# Substitutions in a minibinder against a DUF3846 protein

The target is a DUF3846 domain-containing protein from Rhodospirillales.

Target sequence: MSVLPIGHLEFTRADIHILLNRGCELVDRGLAGACVPVETDAGELVIALLDYDHQCLICAIGKAQGWYYALDAAWQPLAQGRFIDDVLAILPGALEAHRPAAANAC

Starting binder: MHVHRERAFLPGYRSVSLRARTEEELPPEVLNLALRVAAGLAVNRLFRRRPSPSRRRFRFIIRMYALDEDGDLVPVEVEVTAERA

Backbone model:
Amino acid sequence: MSVLPIGHLEFTRADIHILLNRGCELVDRGLAGACVPVETDAGELVIALLDYDHQCLICAIGKAQGWYYALDAAWQPLAQGRFIDDVLAILPGALEAHRPAAANAC
Amino acid sequence: MHVHRERAFLPGYRSVSLRARTEEELPPEVLNLALRVAAGLAVNRLFRRRPSPSRRRFRFIIRMYALDEDGDLVPVEVEVTAERA
Repeated sequence: MSVLPIGHLEFTRADIHILLNRGCELVDRGLAGACVPVETDAGELVIALLDYDHQCLICAIGKAQGWYYALDAAWQPLAQGRFIDDVLAILPGALEAHRPAAANAC
Repeated sequence: MHVHRERAFLPGYRSVSLRARTEEELPPEVLNLALRVAAGLAVNRLFRRRPSPSRRRFRFIIRMYALDEDGDLVPVEVEVTAERA
């Protein structure tokens, strides 16, 4: 098993930096627990944002066929767009939806 | 090849074992994060997907990635084995 170069993925290096920096910012502020690149069941790479105790997905962001997309806590489509900002824009809503009592409706 | 093991405790399960495997040596804190994330993702599969009531043992792999110092994605595979209480 070898290192998976970022160039193999639909994400560019800039995409990865933007998403991980934003995720790390949220973790540093205590709004999320972790931000980690993860392979979905379908074999696609997404950047997953997980809650404080790492037990529930807050959201995940992927890219396919030139479109950025976002998945909700149930791994279901939430948003999509041609620009990374289209999916970054869903983060406040996803954090708010997750917040009640860590109800982790998950 | 590097292998790191951890146990997790989930309601309704007698045991949950996680084993992280990487080709590249990674810092212990990165591997510990990967194991904790994998435990959280396993909750999704074991509770939300509601496995068959008759099945008592489960084994699956969660594939994650860590960034190395060059900015490349290094695979971290976490094998989860669990036994229902």

All structures and outcomes here are computed predictions, not laboratory measurements.

## The helix and strands

Binder Arg45 forms a salt bridge with target Asp41, binder Leu67 rests on target Leu20, and binder Glu77 has no lasting contact. What do Arg45→Ala, Leu67→Ile and Glu77→Asp do?

Predicted affinity is about unchanged, so the starting design stays. Ile67 still meets target Leu20. The salt bridge disappears, perhaps offset by binder Arg48 settling against target Trp75.

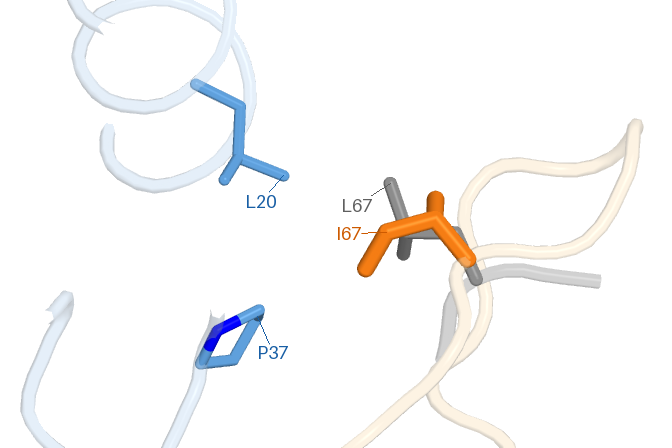
Leu67→Ile beside target Leu20 and Pro37, with the old side chain gray, the new one orange and target residues blue. The close-ups each come from a single predicted structure, whose polar contacts are dashed; only those that persist from model to model count as bonds in the text.

Binder Arg48 grazes the target, while Leu73 lies against target Ile6 and shares a backbone hydrogen bond with target Leu4. How do Arg48→Lys and Leu73→Phe fare?

The predicted effect is negative, and no reliable pose emerges. A rigid ring may fit poorly in leucine's place, though either substitution could be responsible.

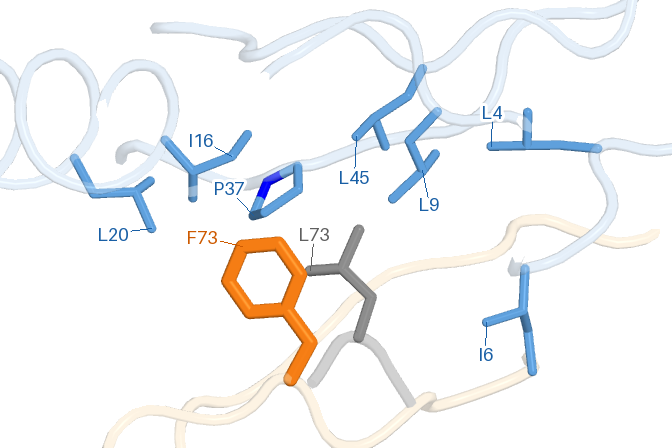
Leu73→Phe among target Leu4, Ile6 and Ile16.

Binder Arg63 and Tyr65 pair backbones with target Glu39 and Pro37, and the tyrosine also contacts target Leu4 and Leu45. What follows from Arg63→Ala and Tyr65→His?

The variant is expected to be a weaker binder and cannot be placed with confidence. Smaller side chains may give the backbone pairing less support.

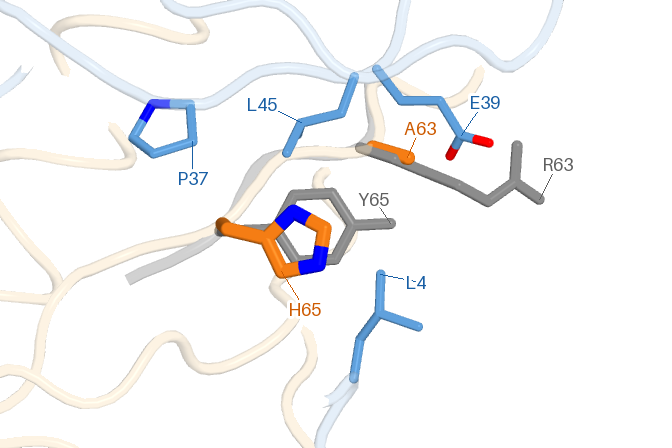
Tyr65→His and Arg63→Ala, laid onto the earlier pose, near target Pro37 and Glu39.

Binder Gly40 brushes target Gln55, and binder Met64 and Leu73 touch target Val36 and Ile6, respectively. What about Gly40→Tyr, Met64→Leu and Leu73→Trp?

Predicted affinity is lower, with no dependable pose. The two large rings may crowd the interface.

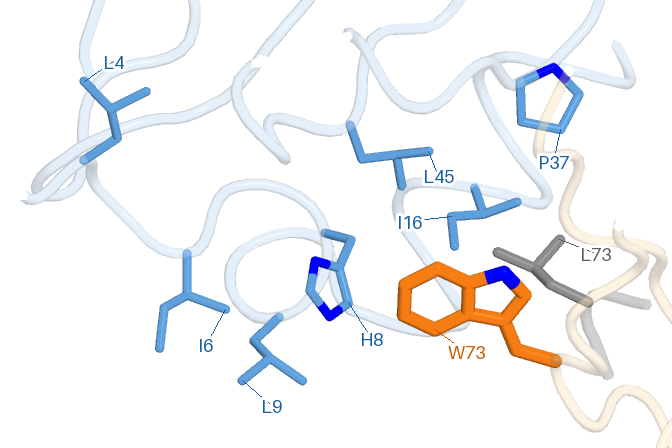
Leu73→Trp among target Leu4, Ile6 and Ile16.

Binder Ala34 has no steady partner, and Gly71 only skims target Ile6 and Arg13. What do Ala34→Tyr and Gly71→Gln bring?

The predicted effect is strongly positive, making this the best design so far. Tyr34 covers target Val36, while Gln71 hydrogen-bonds to target His17 and, through its backbone, target Arg13. Binder Leu33 and Leu73 also reach target His54 and Ile16, respectively. Both nonpolar burial and polar bonding could contribute.

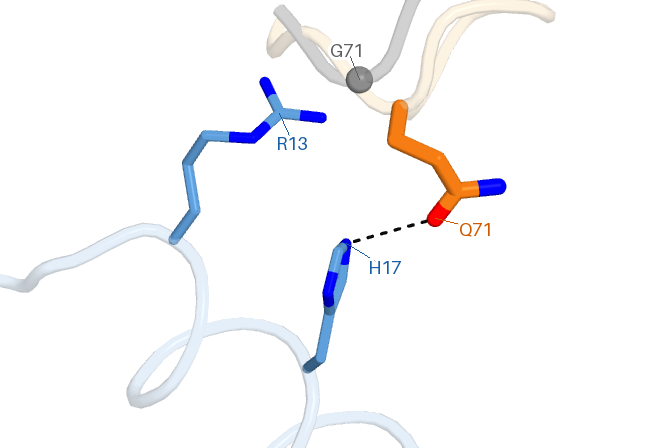
Gly71→Gln beside target Arg13 and His17.

## Salt bridges and nonpolar packing

Binder Arg21 lacks a stable contact, Arg45 pairs with target Asp41, and Leu73 now sits on target Ile16. How does the design respond to Arg21→Ile, Arg45→His and Leu73→Phe?

Predicted affinity is far lower. The binder docks differently, with His45 bonding to target Glu44 and Phe73 scarcely reaching target Pro37. Since losing Arg45 was tolerated earlier, suspicion falls on phenylalanine, although histidine may carry its own cost.

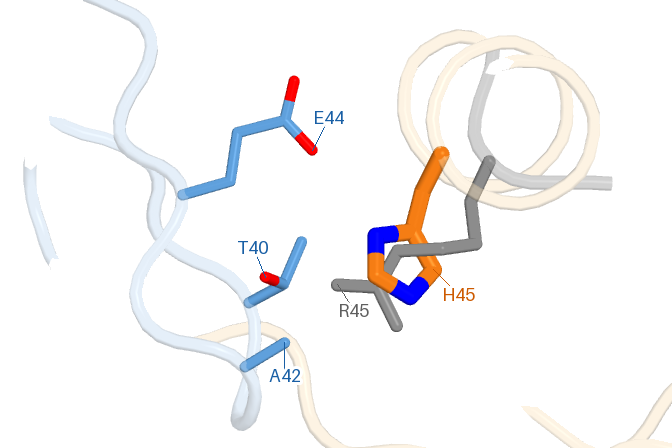
Arg45→His near target Thr40 and Glu44, with the old binder laid onto the new pose.

Binder Gln71 bonds to target Arg13 and His17, and binder Asp72 forms a salt bridge with that arginine. What happens with Gln71→Asn and Asp72→Gln?

A much weaker binder is expected, and its placement is uncertain. Shortening one side chain and neutralizing the other plausibly loosens this polar patch.

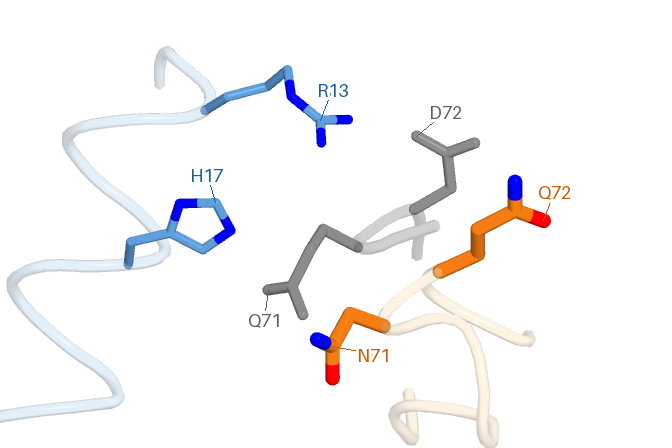
Gln71→Asn and Asp72→Gln, laid onto the earlier pose, beside target Arg13 and His17.

Binder Val37 nestles against target Val36 and Leu50, and binder Arg48 bonds to the backbone of target Ala105. Binder Tyr65 engages target Pro37, Glu39 and Leu45. What comes of Val37→Glu, Arg48→Ile and Tyr65→Lys?

The predicted effect is strongly negative, leaving no convincing pose. Charges at 37 and 65 would face nonpolar surfaces, where shedding water is probably costly.

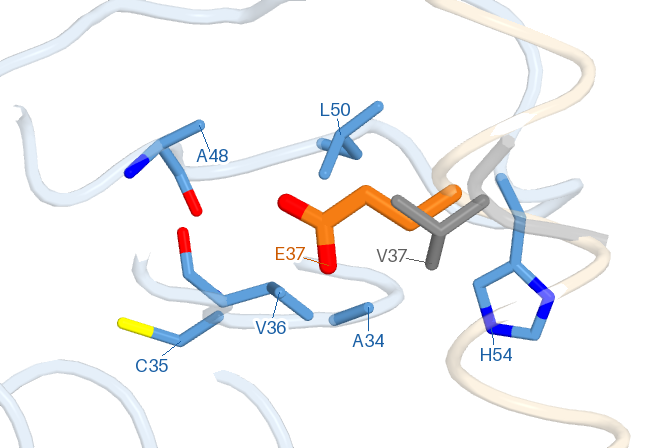
Val37→Glu, laid onto the earlier pose, near target Val36 and Leu50.

Binder Leu33 leans on target His54, while binder Ile62 hardly reaches target Val38. Do Leu33→Phe and Ile62→Val matter?

Predicted affinity holds about level, and neither is kept. The pose shifts, Phe33 meets target Ala34 and Val36, and binder Arg49 loses its salt bridge. Gains and losses may cancel.

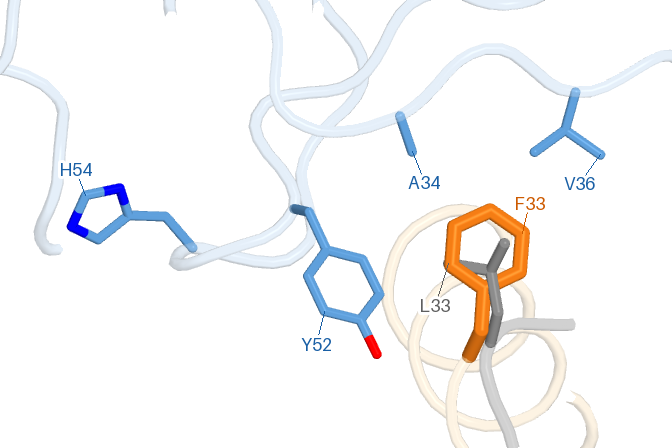
Leu33→Phe among target Ala34, Val36 and His54.

Binder Arg49 pairs with target Asp41, and binder Tyr65 both packs against and hydrogen-bonds to target Pro37 and Glu39. Where do Arg49→Ala and Tyr65→Val lead?

They give far lower predicted affinity and an unresolved pose. The previous step lost Arg49's bridge harmlessly, so removal of the tyrosine is the likelier cause.

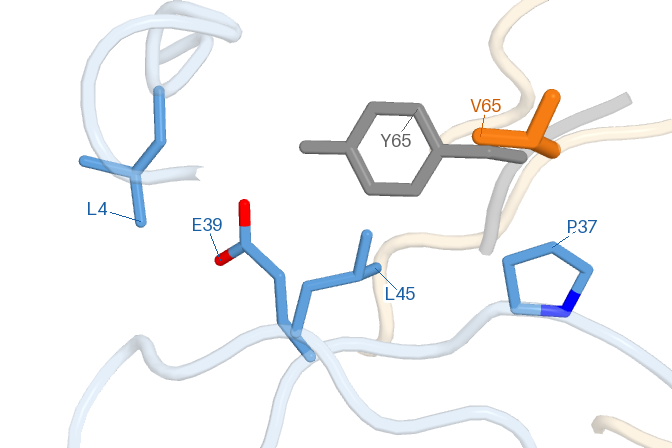
Tyr65→Val, laid onto the earlier pose, near target Pro37, Glu39 and Leu45.

## The helix face and its rim

Neither Arg21 nor Phe47 of the binder touches the target consistently. What is the effect of Arg21→Tyr and Phe47→Arg?

This variant is expected to be a much stronger binder, and both substitutions carry forward. Tyr21 finds no steady partner and Arg47 merely brushes target Gln55, while binder Arg48 replaces Arg49 in pairing with target Asp41. These contacts do not explain so large a gain.

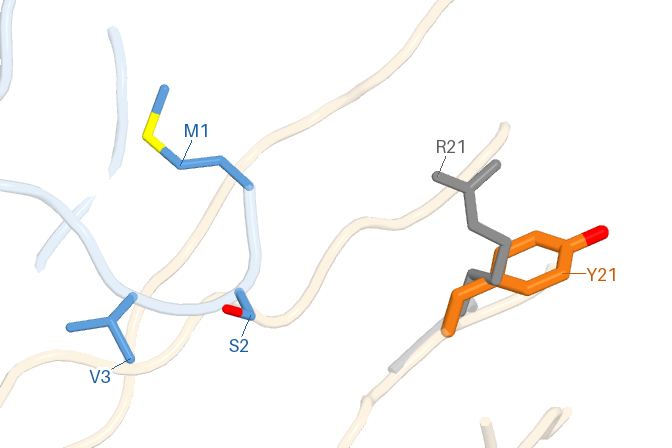
Arg21→Tyr with target Met1, Ser2 and Val3.

Binder Glu23 sits in a loop without lasting contacts, and Tyr34 covers target Val36. How do Glu23→Val and Tyr34→Leu compare?

Predicted affinity is much lower. Leu34 still touches target Val36, but binder Asn44 loses its hydrogen bond to target Trp75. The ring may help seat the helix, though the loop substitution could also matter.

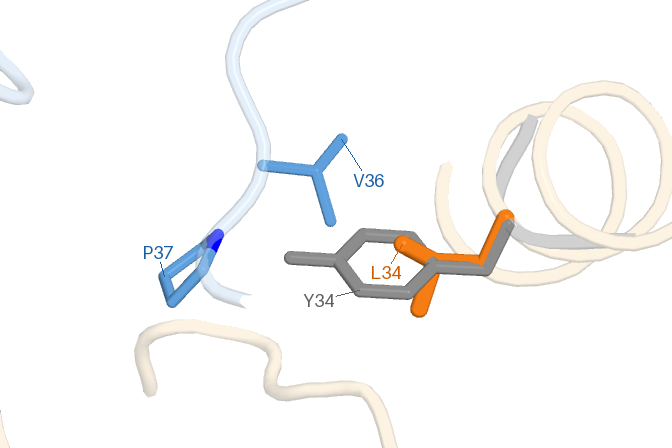
Tyr34→Leu beside target Val36 and Pro37.

Binder Val37 contacts target Val36, Leu50 and His54; binder Asn44 bonds to target Trp75; and binder Met64 spans target Val36 and Val38. What do Val37→Lys, Asn44→Trp and Met64→Trp produce?

The predicted effect is large and negative, with no trustworthy arrangement. A buried charge and two bulky rings probably suit this close-fitting surface poorly.

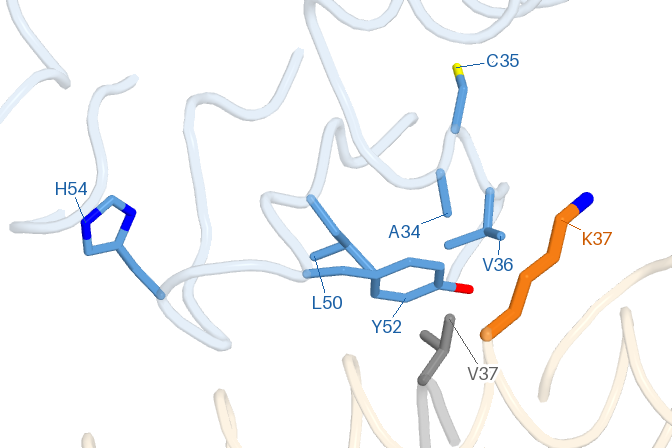
Val37→Lys among target Val36, Leu50 and His54.

In the binder, Tyr21 has no steady contact, Arg45 pairs with target Asp41, and Gln71 bonds to target Arg13 and His17. What results from Tyr21→Arg, Arg45→Lys and Gln71→Gly?

Predicted affinity is higher, and this becomes the best design so far. Lys45 keeps the salt bridge, and Gly71 bonds to target His17 through its backbone. Binder Val43, Asn44 and Arg47 gain contacts with target Gln55, suggesting a better-seated helix. With 21 and 71 restored, Tyr34 and Arg47 look like the more useful halves of their earlier pairs, though neither is tested alone.

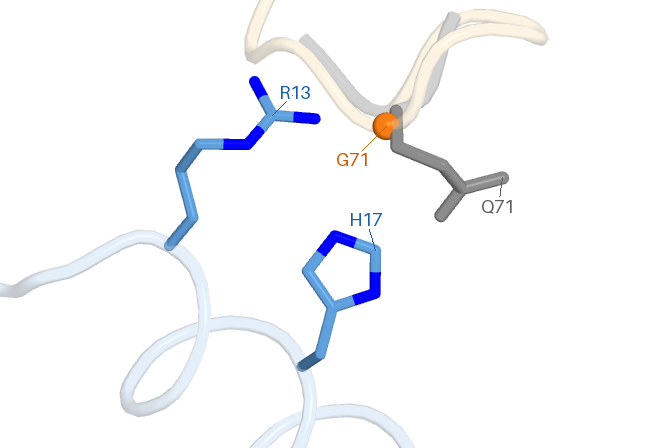
Gln71→Gly beside target Arg13 and His17.

Binder Leu41 rests against target Trp75, and binder Arg63 pairs backbones with target Glu39. What if they become Leu41→Pro and Arg63→Ala?

The design is expected to bind far more weakly. In a different pose, Pro41 meets target Ala34 and Ala63 has no stable contact. Proline probably distorts the helix, and trimming the arginine may add to the cost.

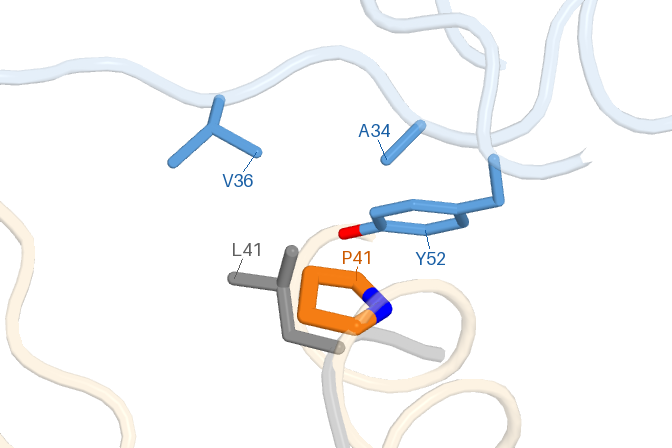
Leu41→Pro near target Ala34 and Val36, with the old binder laid onto the new pose.

## Hydrogen bonds around the interface

In the binder, Glu23 lacks a partner, Asn44 bonds to target Gln55 and Trp75, and Asp70's backbone bonds to target Arg13. How do Glu23→Trp, Asn44→Gln and Asp70→Tyr perform?

Predicted affinity is sharply lower. Tyr70 keeps the backbone bond, while Gln44 retains target Trp75 but trades target Gln55 for the backbone of target Ala73. Binder Val37, Leu41 and Val43 each lose packing, so the longer amide may displace the helix.

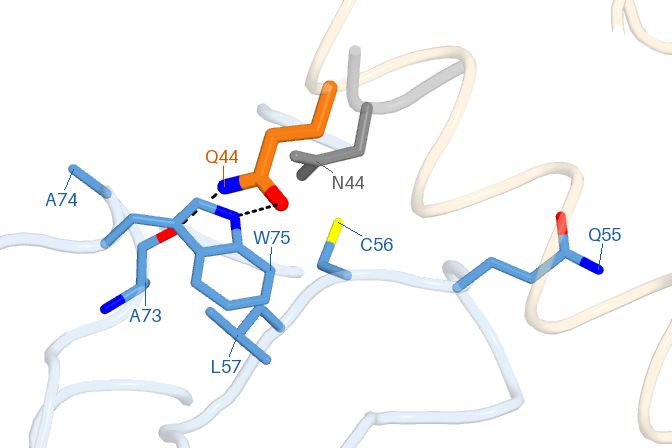
Asn44→Gln among target Gln55, Ala73 and Trp75.

Binder Gly71 bonds to target His17, and binder Asp72 pairs with target Arg13. What do Gly71→Gln and Asp72→Thr change?

A strongly negative effect is predicted. Gln71 only grazes target Arg13, Thr72 has no steady partner, and several helix contacts vanish. Glutamine at 71 was accommodated earlier, which points toward the lost negative charge.

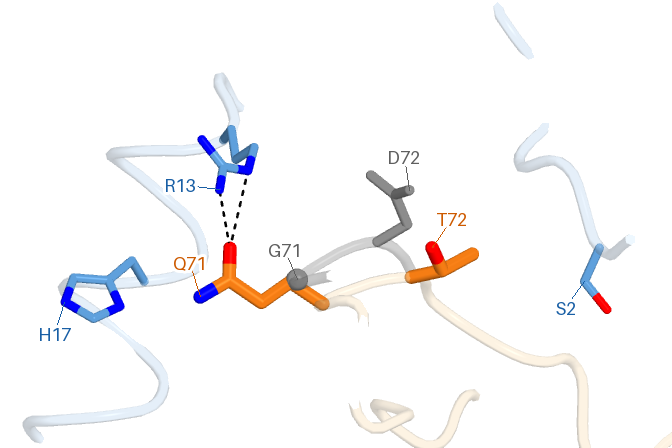
Gly71→Gln and Asp72→Thr near target Arg13 and His17.

Binder Leu33 lightly touches target Ala34 and His54, while binder Arg63 lies along target Glu39. What follows from Leu33→Pro and Arg63→Ile?

The result is expected to be a much weaker binder. Ile63 preserves the backbone bond and packing, but Pro33 has no lasting contact, and binder Val37, Leu41 and Arg49 each lose one. That pattern suggests proline disturbs the helix.

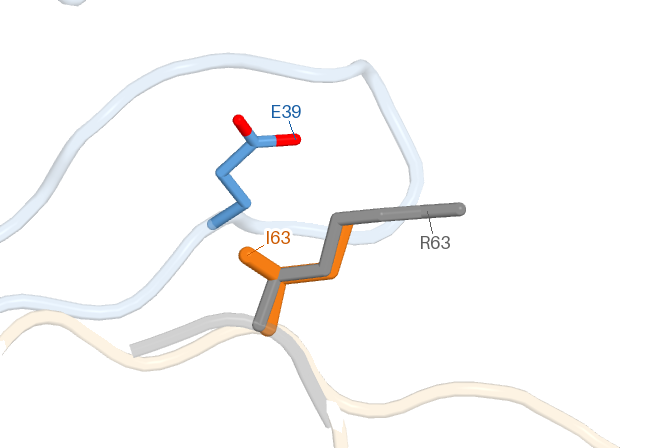
Arg63→Ile beside target Glu39.

## The whole interface

The best design overall differs from the start by Ala34→Tyr, Arg45→Lys and Phe47→Arg. Its predicted affinity is far higher, and its interface is confidently modelled.

Final sequence: MHVHRERAFLPGYRSVSLRARTEEELPPEVLNLYLRVAAGLAVNKLRRRRPSPSRRRFRFIIRMYALDEDGDLVPVEVEVTAERA

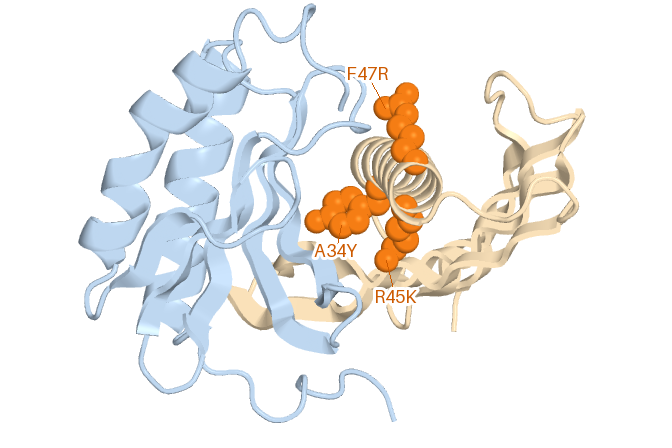
The final complex, with the target pale blue, the binder pale orange and side chains that differ from the start as orange spheres.

The predictions favor an unbroken binder helix with an aromatic residue at 34 and a compact nonpolar one at 37 over target Val36, plus leucine at 41 against target Trp75. They also favor a short amide at 44 and arginine at 47 beside target Gln55. Positive residues at 45 and 49 complement target Asp41, though either bridge appears dispensable.

On the binder's strands, the favored pattern is backbone pairing at 63 and 65 with target Glu39 and Pro37, supported by Met64 and Tyr65. Aliphatic residues at 67 and 73 suit target Leu20 and Ile16, and an acid at 72 suits target Arg13.

Because substitutions always come in groups, individual preferences remain inferences. With that limit, the predictions favor avoiding proline in the helix, charge at 37, longer side chains at 44, aromatic rings at 73, and replacement of binder Tyr65 or Asp72.